Nanobody mutations against a Maribacter aspartate/glutamate racemase family protein

The target was an aspartate/glutamate racemase family protein from Maribacter.

Target sequence: MTRVGVLGTTGTILAKVYPEVLSKYGIEVIQPSEDIQDLFVHPSIYDTRYGIKAFSNPVHQKAKENLSMAATYLSRKGAQAVILGCTEIPLAIQYEKIENSLIIDATTVLASALIRESKKMEQLV

Starting nanobody, numbered sequentially along the chain: QVQLQESGGGLVQAGGSLRLSCAASGRTFDIDVMGWFRQAPGKEREFVATIILSTGRAYYTDSVKGRFTISRDNAKNTVYLQMNSLKPDDTAVYYCAAGRARYFDKKDQNNVDYWGQGTQVTVSS

Predicted complex (target, then binder):
């Protein structure tokens, strides 16, 4: 896997958090264009009418549709996986694939890794 | 089912200023972008400025950059066009425009879902 997309907050995207870390491992990161971020990703988190921070149980259909459109954009740009890089977006994207790309929830991956390390520590004792 | 009401047009001397307002009413949930187009006598309607309501990012046609500022007040569902250093070439009917989020060129009038009635701006030399 050499190409991944990232969906995240505008602050995370502008700071290039994922490109700077993942480039050390030979992984190209595809981020949303400015227009995709401004029109589809940012408001799905922050818009007071439908964003996940305002409405999360359930998540508004407009937020779900807009975030899926952004994930599709990244998949069509050649991402083999799309990373959900904030805690809000997994509430709207709960499927495991979009087109030919895997969906990876960074929070779930961290939780699984901690469980594996806990089990290794039990075996050493 | 969205109505747009412009105000603030009028007659002004070259070098003067005007502030246009556009208030949106009705089903404003569906509006993500608002802006202004203008049409001078005998010319086609042309893009002036647009603003993304969620982020406040603004775009301008080249001839108005540095002179015009678009802004928003989301609590009032209103956008403003502050027009400074007005020139006779700015004389036109100014139309408020609004629409849903689109991936395509926000400057294209074919992406506009709702139009106002227009307000006349006349700049005398």
């Amino acid at each position: 896997m050499t190409r991944v997309g990232v969906l995240g907050t505008t602050g995370t995207i502008l700071a290039k958090v994922y490109p700077e870390v993942l480039s050390k491992y030979g992984i190209e990161v595809i981020q949303p264009s400015e227009d995709i971020q401004d029109l589809f990703v940012h408001p799905s988190i922050y818009d007071t009418r439908y964003g996940i921070k305002a409405f999360s149980n359930p998540v508004h259909q407009k937020a779900k549709e807009n975030l899926s459109m952004a994930a599709t954009y990244l998949s069509r740009k050649g991402a083999q996986a799309v990373i959900l890089g904030c805690t809000e977006i997994p509430l709207a994207i709960q499927y495991e694939k979009i087109e030919n790309s895997l969906i990876i929830d960074a929070t779930t991956v961290l939780a699984s890794a901690l469980i594996r390390e806990s089990k290794k520590m039990e075996q050493l004792v | 089912q969205v109505q747009l009401q412009e105000s603030g047009g009028g007659l002004v001397q070259a070098g003067g200023s005007l502030r246009l307002s556009c208030a949106a009413s009705g089903r404003t949930f569906d509006i993500d972008v608002m802006g202004w187009f203008r049409q001078a006598p005998g010319k086609e309607r042309e893009f002036v400025a647009t603003i993304i309501l969620s982020t406040g990012r603004a775009y301008y046609t080249d001839s108005v950059k540095g002179r015009f500022t678009i802004s928003r007040d989301n609590a009032k569902n209103t956008v403003y066009l502050q027009m400074n250093s007005l020139k006779p070439d700015d004389t036109a009917v100014y139309y408020c425009a609004a629409g849903r989020a689109r991936y395509f060129d926000k400057k294209d009038q074919n992406n506009v879902d709702y139009w106002g009635q227009g307000t006349q701006v006349t700049v005398s030399s």

All structures and binding effects described here were computed, and only experiments could confirm them.

Trial 1. T55R, in CDR2, was favored by the calculation over the starting design. The binder's Thr55 had rested against target Asp38 and His42. Arginine kept that packing and added a salt bridge to Asp38, which a short, neutral threonine could not make. The charge pairing probably outweighed the losses elsewhere: the backbones of binder Phe29 and Ile31 no longer hydrogen-bonded to target Arg49, and binder Arg57 stopped packing against Asp38. The T55R variant became the template, the design on which further mutations were made.

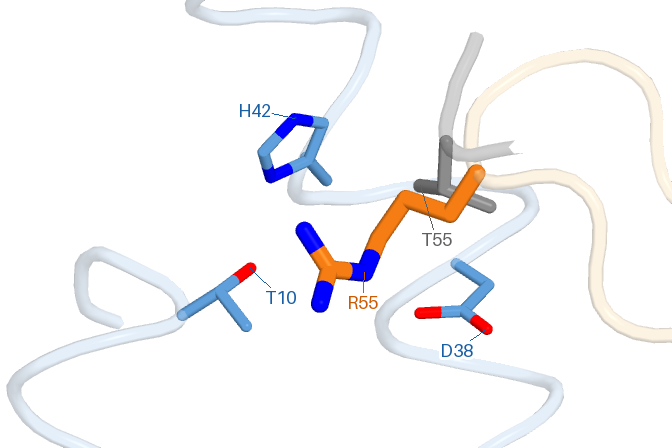
Close-up of T55R, with the old side chain in gray, the new one in orange and target Thr10, Asp38 and His42 in blue. Here and below, any dashes link polar atoms that lie close in one sampled model; the description keeps to bonds found in a majority of the models.

Trial 2. I52D and R57Y, made together in CDR2, came out far behind the template in the prediction. Binder Ile52 had lain against target Asp35, Asp38 and Leu39, while binder Arg57 had packed against target Glu34 and formed salt bridges with Glu34 and Asp38. The variant could not be placed reliably, so its contacts were unknown. Adding a negative charge and removing a positive one beside this acidic helical stretch was a likely cause, although the trial did not separate the two effects. Neither mutation was kept.

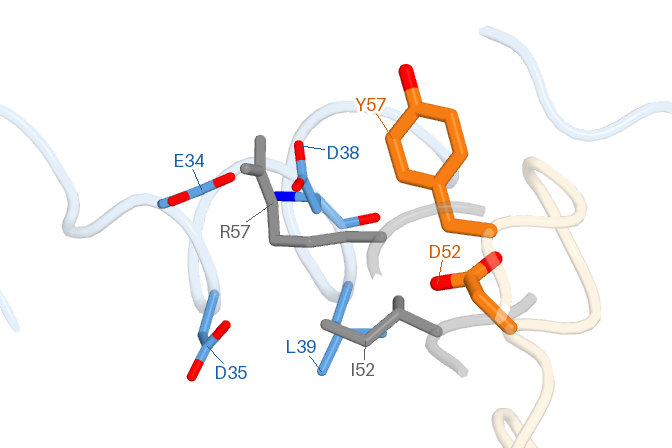
I52D and R57Y, shown with target Glu34, Asp35, Asp38 and Leu39.

Trial 3. With Y59F in CDR2 and A101K in CDR3, predicted binding was reduced. Binder Tyr59 had hydrogen-bonded to target Asp35, whereas phenylalanine, lacking the hydroxyl, only grazed it. Lys101 kept the alanine's contact with target Leu39 and Phe40 and gained a hydrogen bond to target Asn66, but it brought a positive charge close to target Lys62. Elsewhere, binder Arg57 gained a salt bridge to Asp35, and binder Phe29 lost its packing against target Tyr50 and Lys62. Repulsion between the lysines or the missing hydroxyl could have contributed, and the pair was dropped.

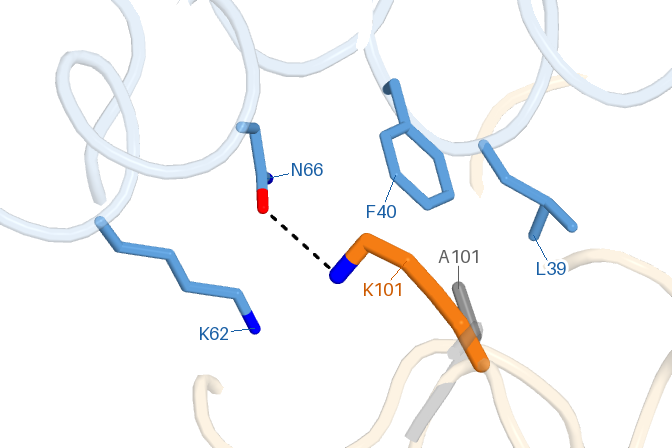
A101K, shown with target Leu39, Phe40, Lys62 and Asn66.

Trial 4. D32H, in CDR1, made the nanobody much less likely to bind, by the model. In the template, binder Asp32 formed a salt bridge with target Lys62. No dependable bound structure emerged for the variant. Histidine is bulkier and mostly uncharged at neutral pH, so the result suggested that this basic part of the target needed an acidic partner. Asp32 was retained.

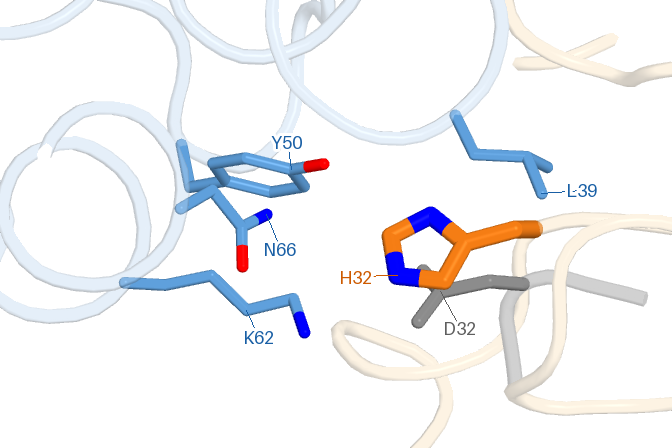
D32H beside target Leu39, Tyr50, Lys62 and Asn66.

Trial 5. I52E was strongly disfavored by the calculation. The binder's isoleucine had offered an uncharged surface to target Asp35, Asp38 and Leu39, and with glutamate the model found no convincing way to seat the nanobody. A carboxylate here would probably be repelled by the aspartates and be a poor neighbor for the leucine. This agreed with trial 2 and showed that an acid at position 52 could cause a large predicted loss by itself. The template kept Ile52.

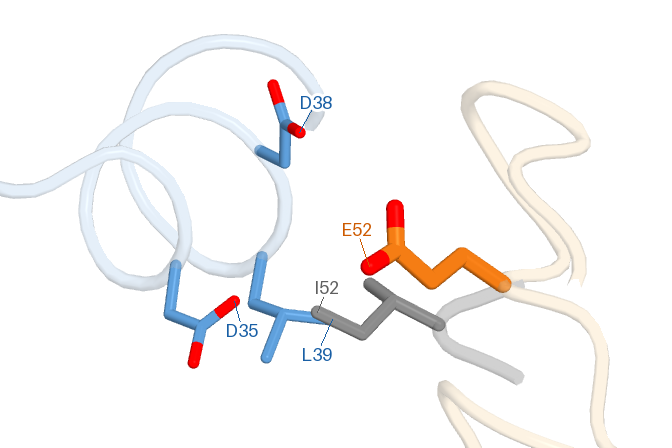
I52E beside target Asp35, Asp38 and Leu39.

Trial 6. R55G greatly reduced predicted binding. Binder Arg55 had supplied packing against target Asp38 and His42 as well as the salt bridge to Asp38, and the glycine variant's position on the target was uncertain. Glycine has no side chain to make either kind of contact, and it may also have made CDR2 more flexible. The mutation was discarded.

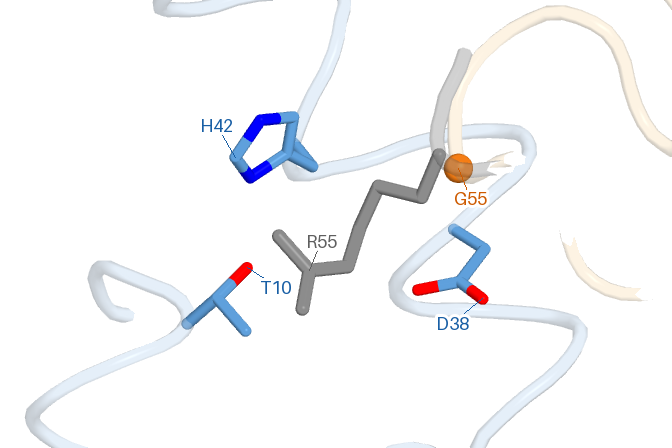
R55G laid onto the template's pose, with target Thr10, Asp38 and His42.

Trial 7. R57A fell far behind in the prediction. In the template, binder Arg57 lay along target Glu34 and paired its charge with Glu34 and Asp38. The alanine variant gave no trustworthy complex to inspect, but a methyl group has neither the reach nor the charge for those salt bridges. Taken with trial 6, this suggested that the acidic patch needed both of these CDR2 arginines, with neither able to cover for the other. Arg57 stayed.

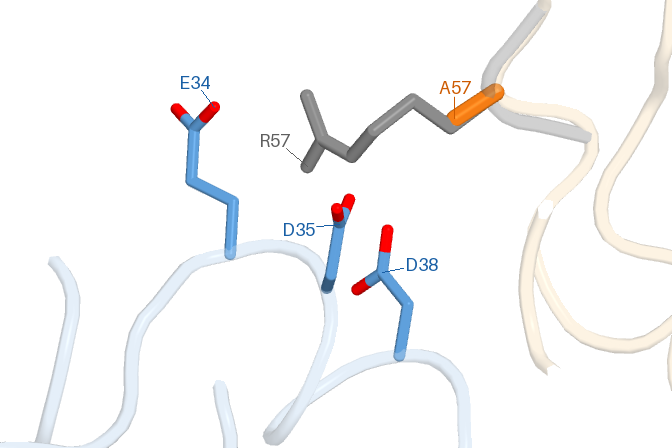
R57A laid onto the template's pose, with target Glu34, Asp35 and Asp38.

Trial 8. F29V, in CDR1, improved predicted binding. The ring of binder Phe29 had touched target Arg49, Tyr50, His60 and Lys62. The smaller valine packed only against Arg49, while the hydrogen bond from its backbone to Lys62 survived. The contacts did not explain the gain, though the result showed that the aromatic ring was dispensable. F29V joined T55R in the template.

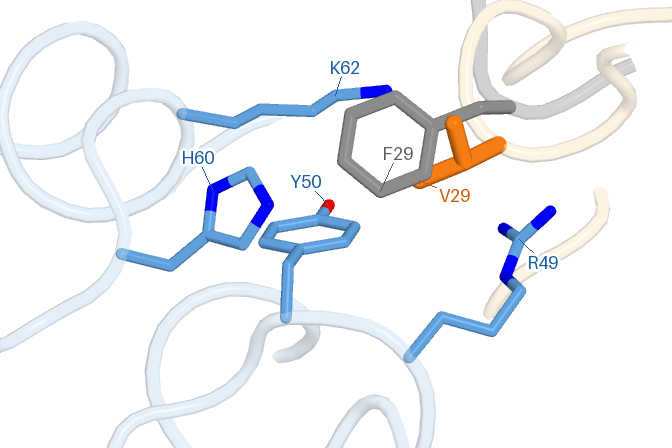
F29V, shown with target Arg49, Tyr50, His60 and Lys62.

Trial 9. R55T, which restored the starting residue, was heavily disfavored by the calculation. Binder Thr55 still sat against target Asp38 and His42, as arginine had, but the salt bridge to Asp38 was gone. Because no other contact changed, this was good evidence that the value of Arg55 lay in its charge pairing. The template was left as it was.

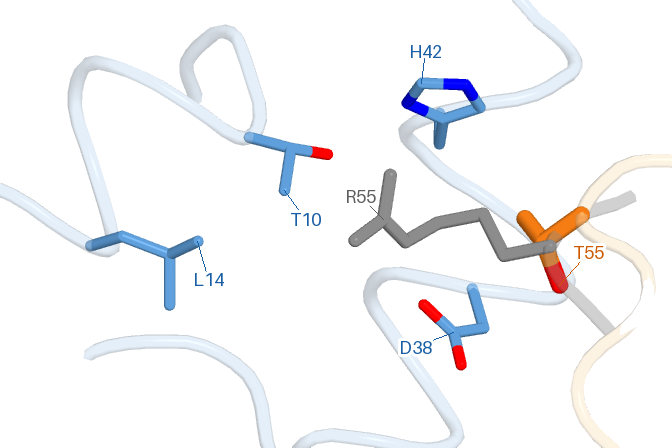
R55T beside target Thr10, Leu14, Asp38 and His42.

Trial 10. A101S left the design less likely to bind, by the model. The methyl group of binder Ala101 had fitted against target Leu39 and Phe40, whereas serine made only glancing contact with Phe40. Binder Arg102 picked up packing against target Met69, which evidently did not compensate. A polar hydroxyl was probably a poor match for this hydrophobic spot, and Ala101 was kept.

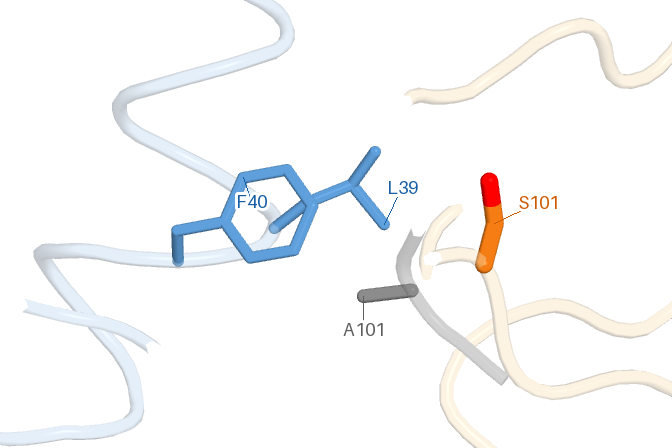
A101S beside target Leu39 and Phe40.

Trial 11. Predicted binding was sharply reduced by R55Y. Tyrosine preserved the arginine's packing against target Asp38 and His42 and also reached target Thr10, but it could not form the salt bridge. Binder Ser54 traded its hydrogen bond to the Asp38 backbone for one to target Asp47. Binder Tyr103 gained contact with target Ile36, and binder Val29 lost contact with target Arg49. Broader packing apparently could not replace the positive charge, and the change at Ser54 may have added to the cost. Arg55 remained in the template.

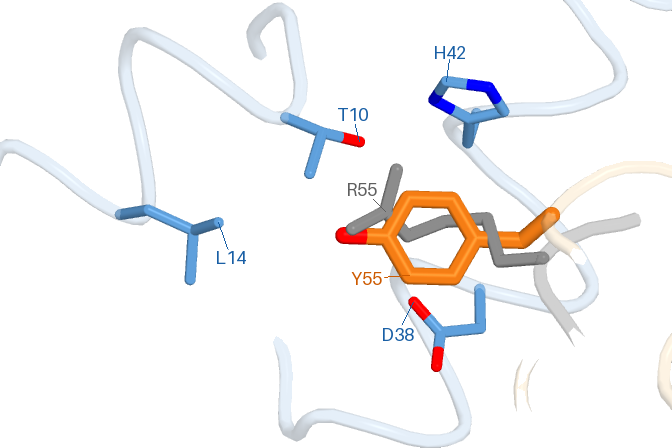
R55Y, shown with target Thr10, Leu14, Asp38 and His42.

Trial 12. K106R, in CDR3, left predicted binding essentially unchanged. In the template, binder Lys106 only brushed target Asp35, while arginine formed a salt bridge with it. At the same time, binder Val29 lost its packing against target Arg49. The changes may have offset each other, or the new bridge may have been worth little, as is common when charged groups are already well solvated. The mutation was not carried forward.

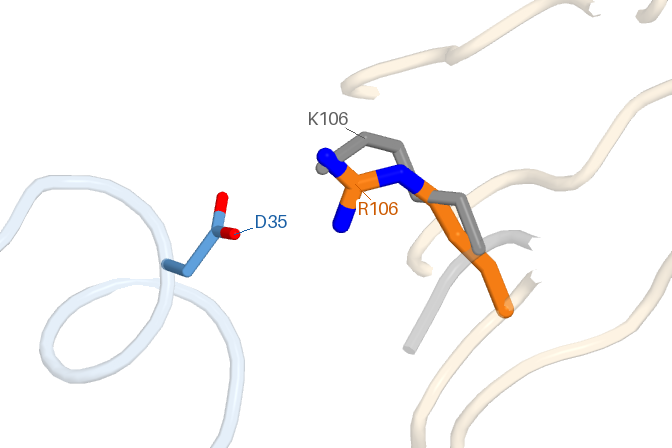
K106R beside target Asp35.

Trial 13. Y59M in CDR2, combined with F104E in CDR3, came out ahead in the prediction. Binder Tyr59 had hydrogen-bonded to target Asp35, and binder Phe104 had leaned on target Leu39. Neither replacement held a consistent contact with the target. However, binder Tyr103 gained packing against target Ile36 and Phe40, so the benefit may have been indirect, with CDR3 settling better onto the hydrophobic surface. Neither mutation was tried alone, and the gain could not be assigned to one of them. Both entered the template, alongside F29V and T55R.

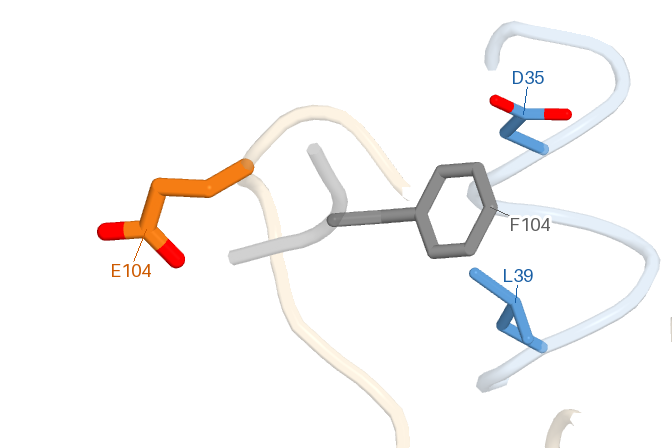
F104E, shown with target Asp35 and Leu39.

Trial 14. The calculation strongly disfavored A101V. Binder Ala101 had touched both target Leu39 and Phe40, but valine, despite its larger size, touched only Leu39. Its branching close to the backbone may have prevented a snug fit. Size alone seemed an incomplete explanation, since the longer, unbranched lysine of trial 3 had reached both residues, albeit in a variant that also fell behind. The template kept alanine.

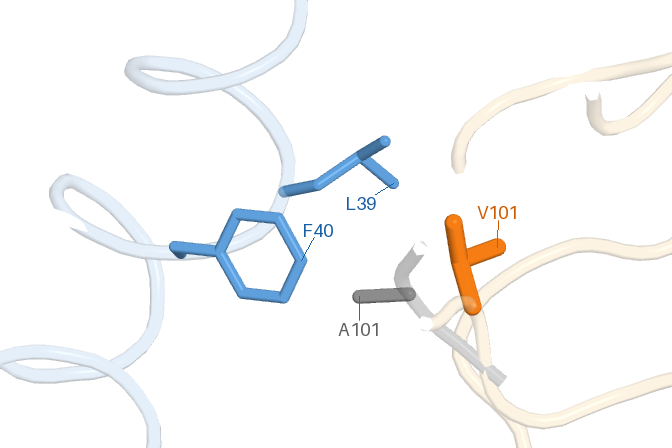
A101V beside target Leu39 and Phe40.

Trial 15. With R55H, the nanobody was far less likely to bind, by the model. Histidine maintained the packing against target Asp38 and His42 but replaced the salt bridge to Asp38 with a hydrogen bond. Binder Ser54 lost its hydrogen bond to the Asp38 backbone, while target Arg49 gained a hydrogen bond with the backbone of binder Ile31 and a salt bridge with binder Asp32. In line with the other substitutions at position 55, a largely neutral side chain seemed a poor substitute for arginine, even when it bonded to the same partner. The mutation was set aside.

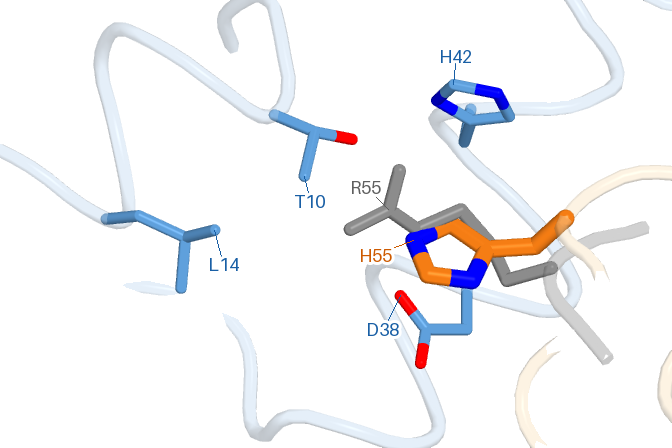
R55H, shown with target Thr10, Leu14, Asp38 and His42.

Trial 16. S54I together with R55G came out far behind the template in the prediction. Binder Ser54 had hydrogen-bonded to the backbone of target Asp38 and touched target Pro43. Isoleucine packed against target Pro43 and Asp47 but had no hydroxyl for that bond. Gly55 made no lasting contact in place of the arginine's packing and salt bridge. The nanobody shifted on the target, and binder Ile52 lost contact with Asp38. R55G alone had been very damaging on an earlier template, so the effect of S54I remained unresolved. Neither mutation was kept.

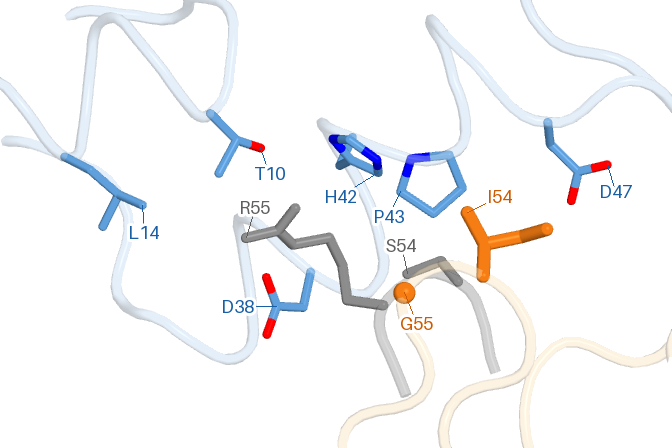
S54I and R55G, shown with target Thr10, Leu14, Asp38, His42, Pro43 and Asp47.

The best design overall was the template from trial 13, carrying F29V, T55R, Y59M and F104E. It came out far ahead of the starting nanobody in the prediction, and its interface was modelled with confidence.

Final sequence: QVQLQESGGGLVQAGGSLRLSCAASGRTVDIDVMGWFRQAPGKEREFVATIILSRGRAMYTDSVKGRFTISRDNAKNTVYLQMNSLKPDDTAVYYCAAGRARYEDKKDQNNVDYWGQGTQVTVSS

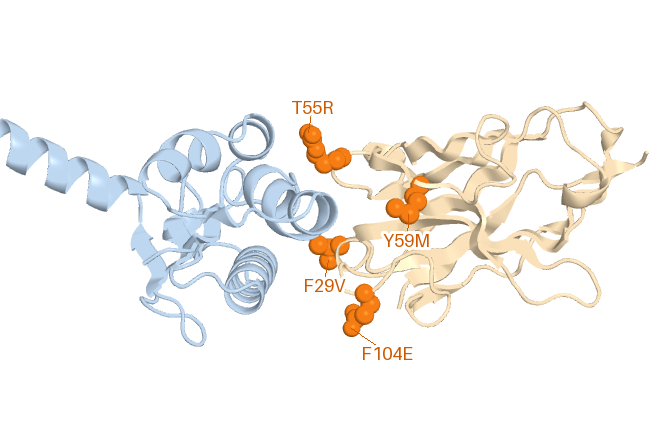
The whole final complex, with the target in pale blue, the binder in pale orange and the side chains that differ from the start as orange spheres.

Against this target, the predictions favored above all a positively charged CDR2 facing the acidic helical patch of Glu34, Asp35 and Asp38. In the final model, binder Arg55 paired with Asp38, and binder Arg57 paired with Asp35 and Asp38 while hydrogen-bonding to the Glu34 backbone. Beside them, the binder's nonpolar Ile52 covered target Asp38 and Leu39, and its Ser54 bonded to the Asp38 backbone, although the need for serine was never tested alone. In CDR1 the charge preference was reversed, with the binder's acidic Asp32 meeting target Lys62. Binder position 29 bonded to that lysine through its backbone and did better with valine than with phenylalanine.

On the hydrophobic part of the site, the predictions favored a small, nonpolar alanine at binder position 101 against target Leu39 and Phe40. The binder's aromatic Tyr103, which was never mutated, spread across target Ile36, Phe40, Met69 and Tyr73. Binder positions 59 and 104 needed no direct contact, and lysine and arginine served about equally at 106. The changes to avoid in the binder, by the model, were an acid at 52, loss of arginine at 55 or 57, loss of the acid at 32, and a polar or branched side chain at 101. Extra contacts were an unreliable guide to predicted binding, which appeared to depend more on matching charges at the key positions and on a close fit at 101.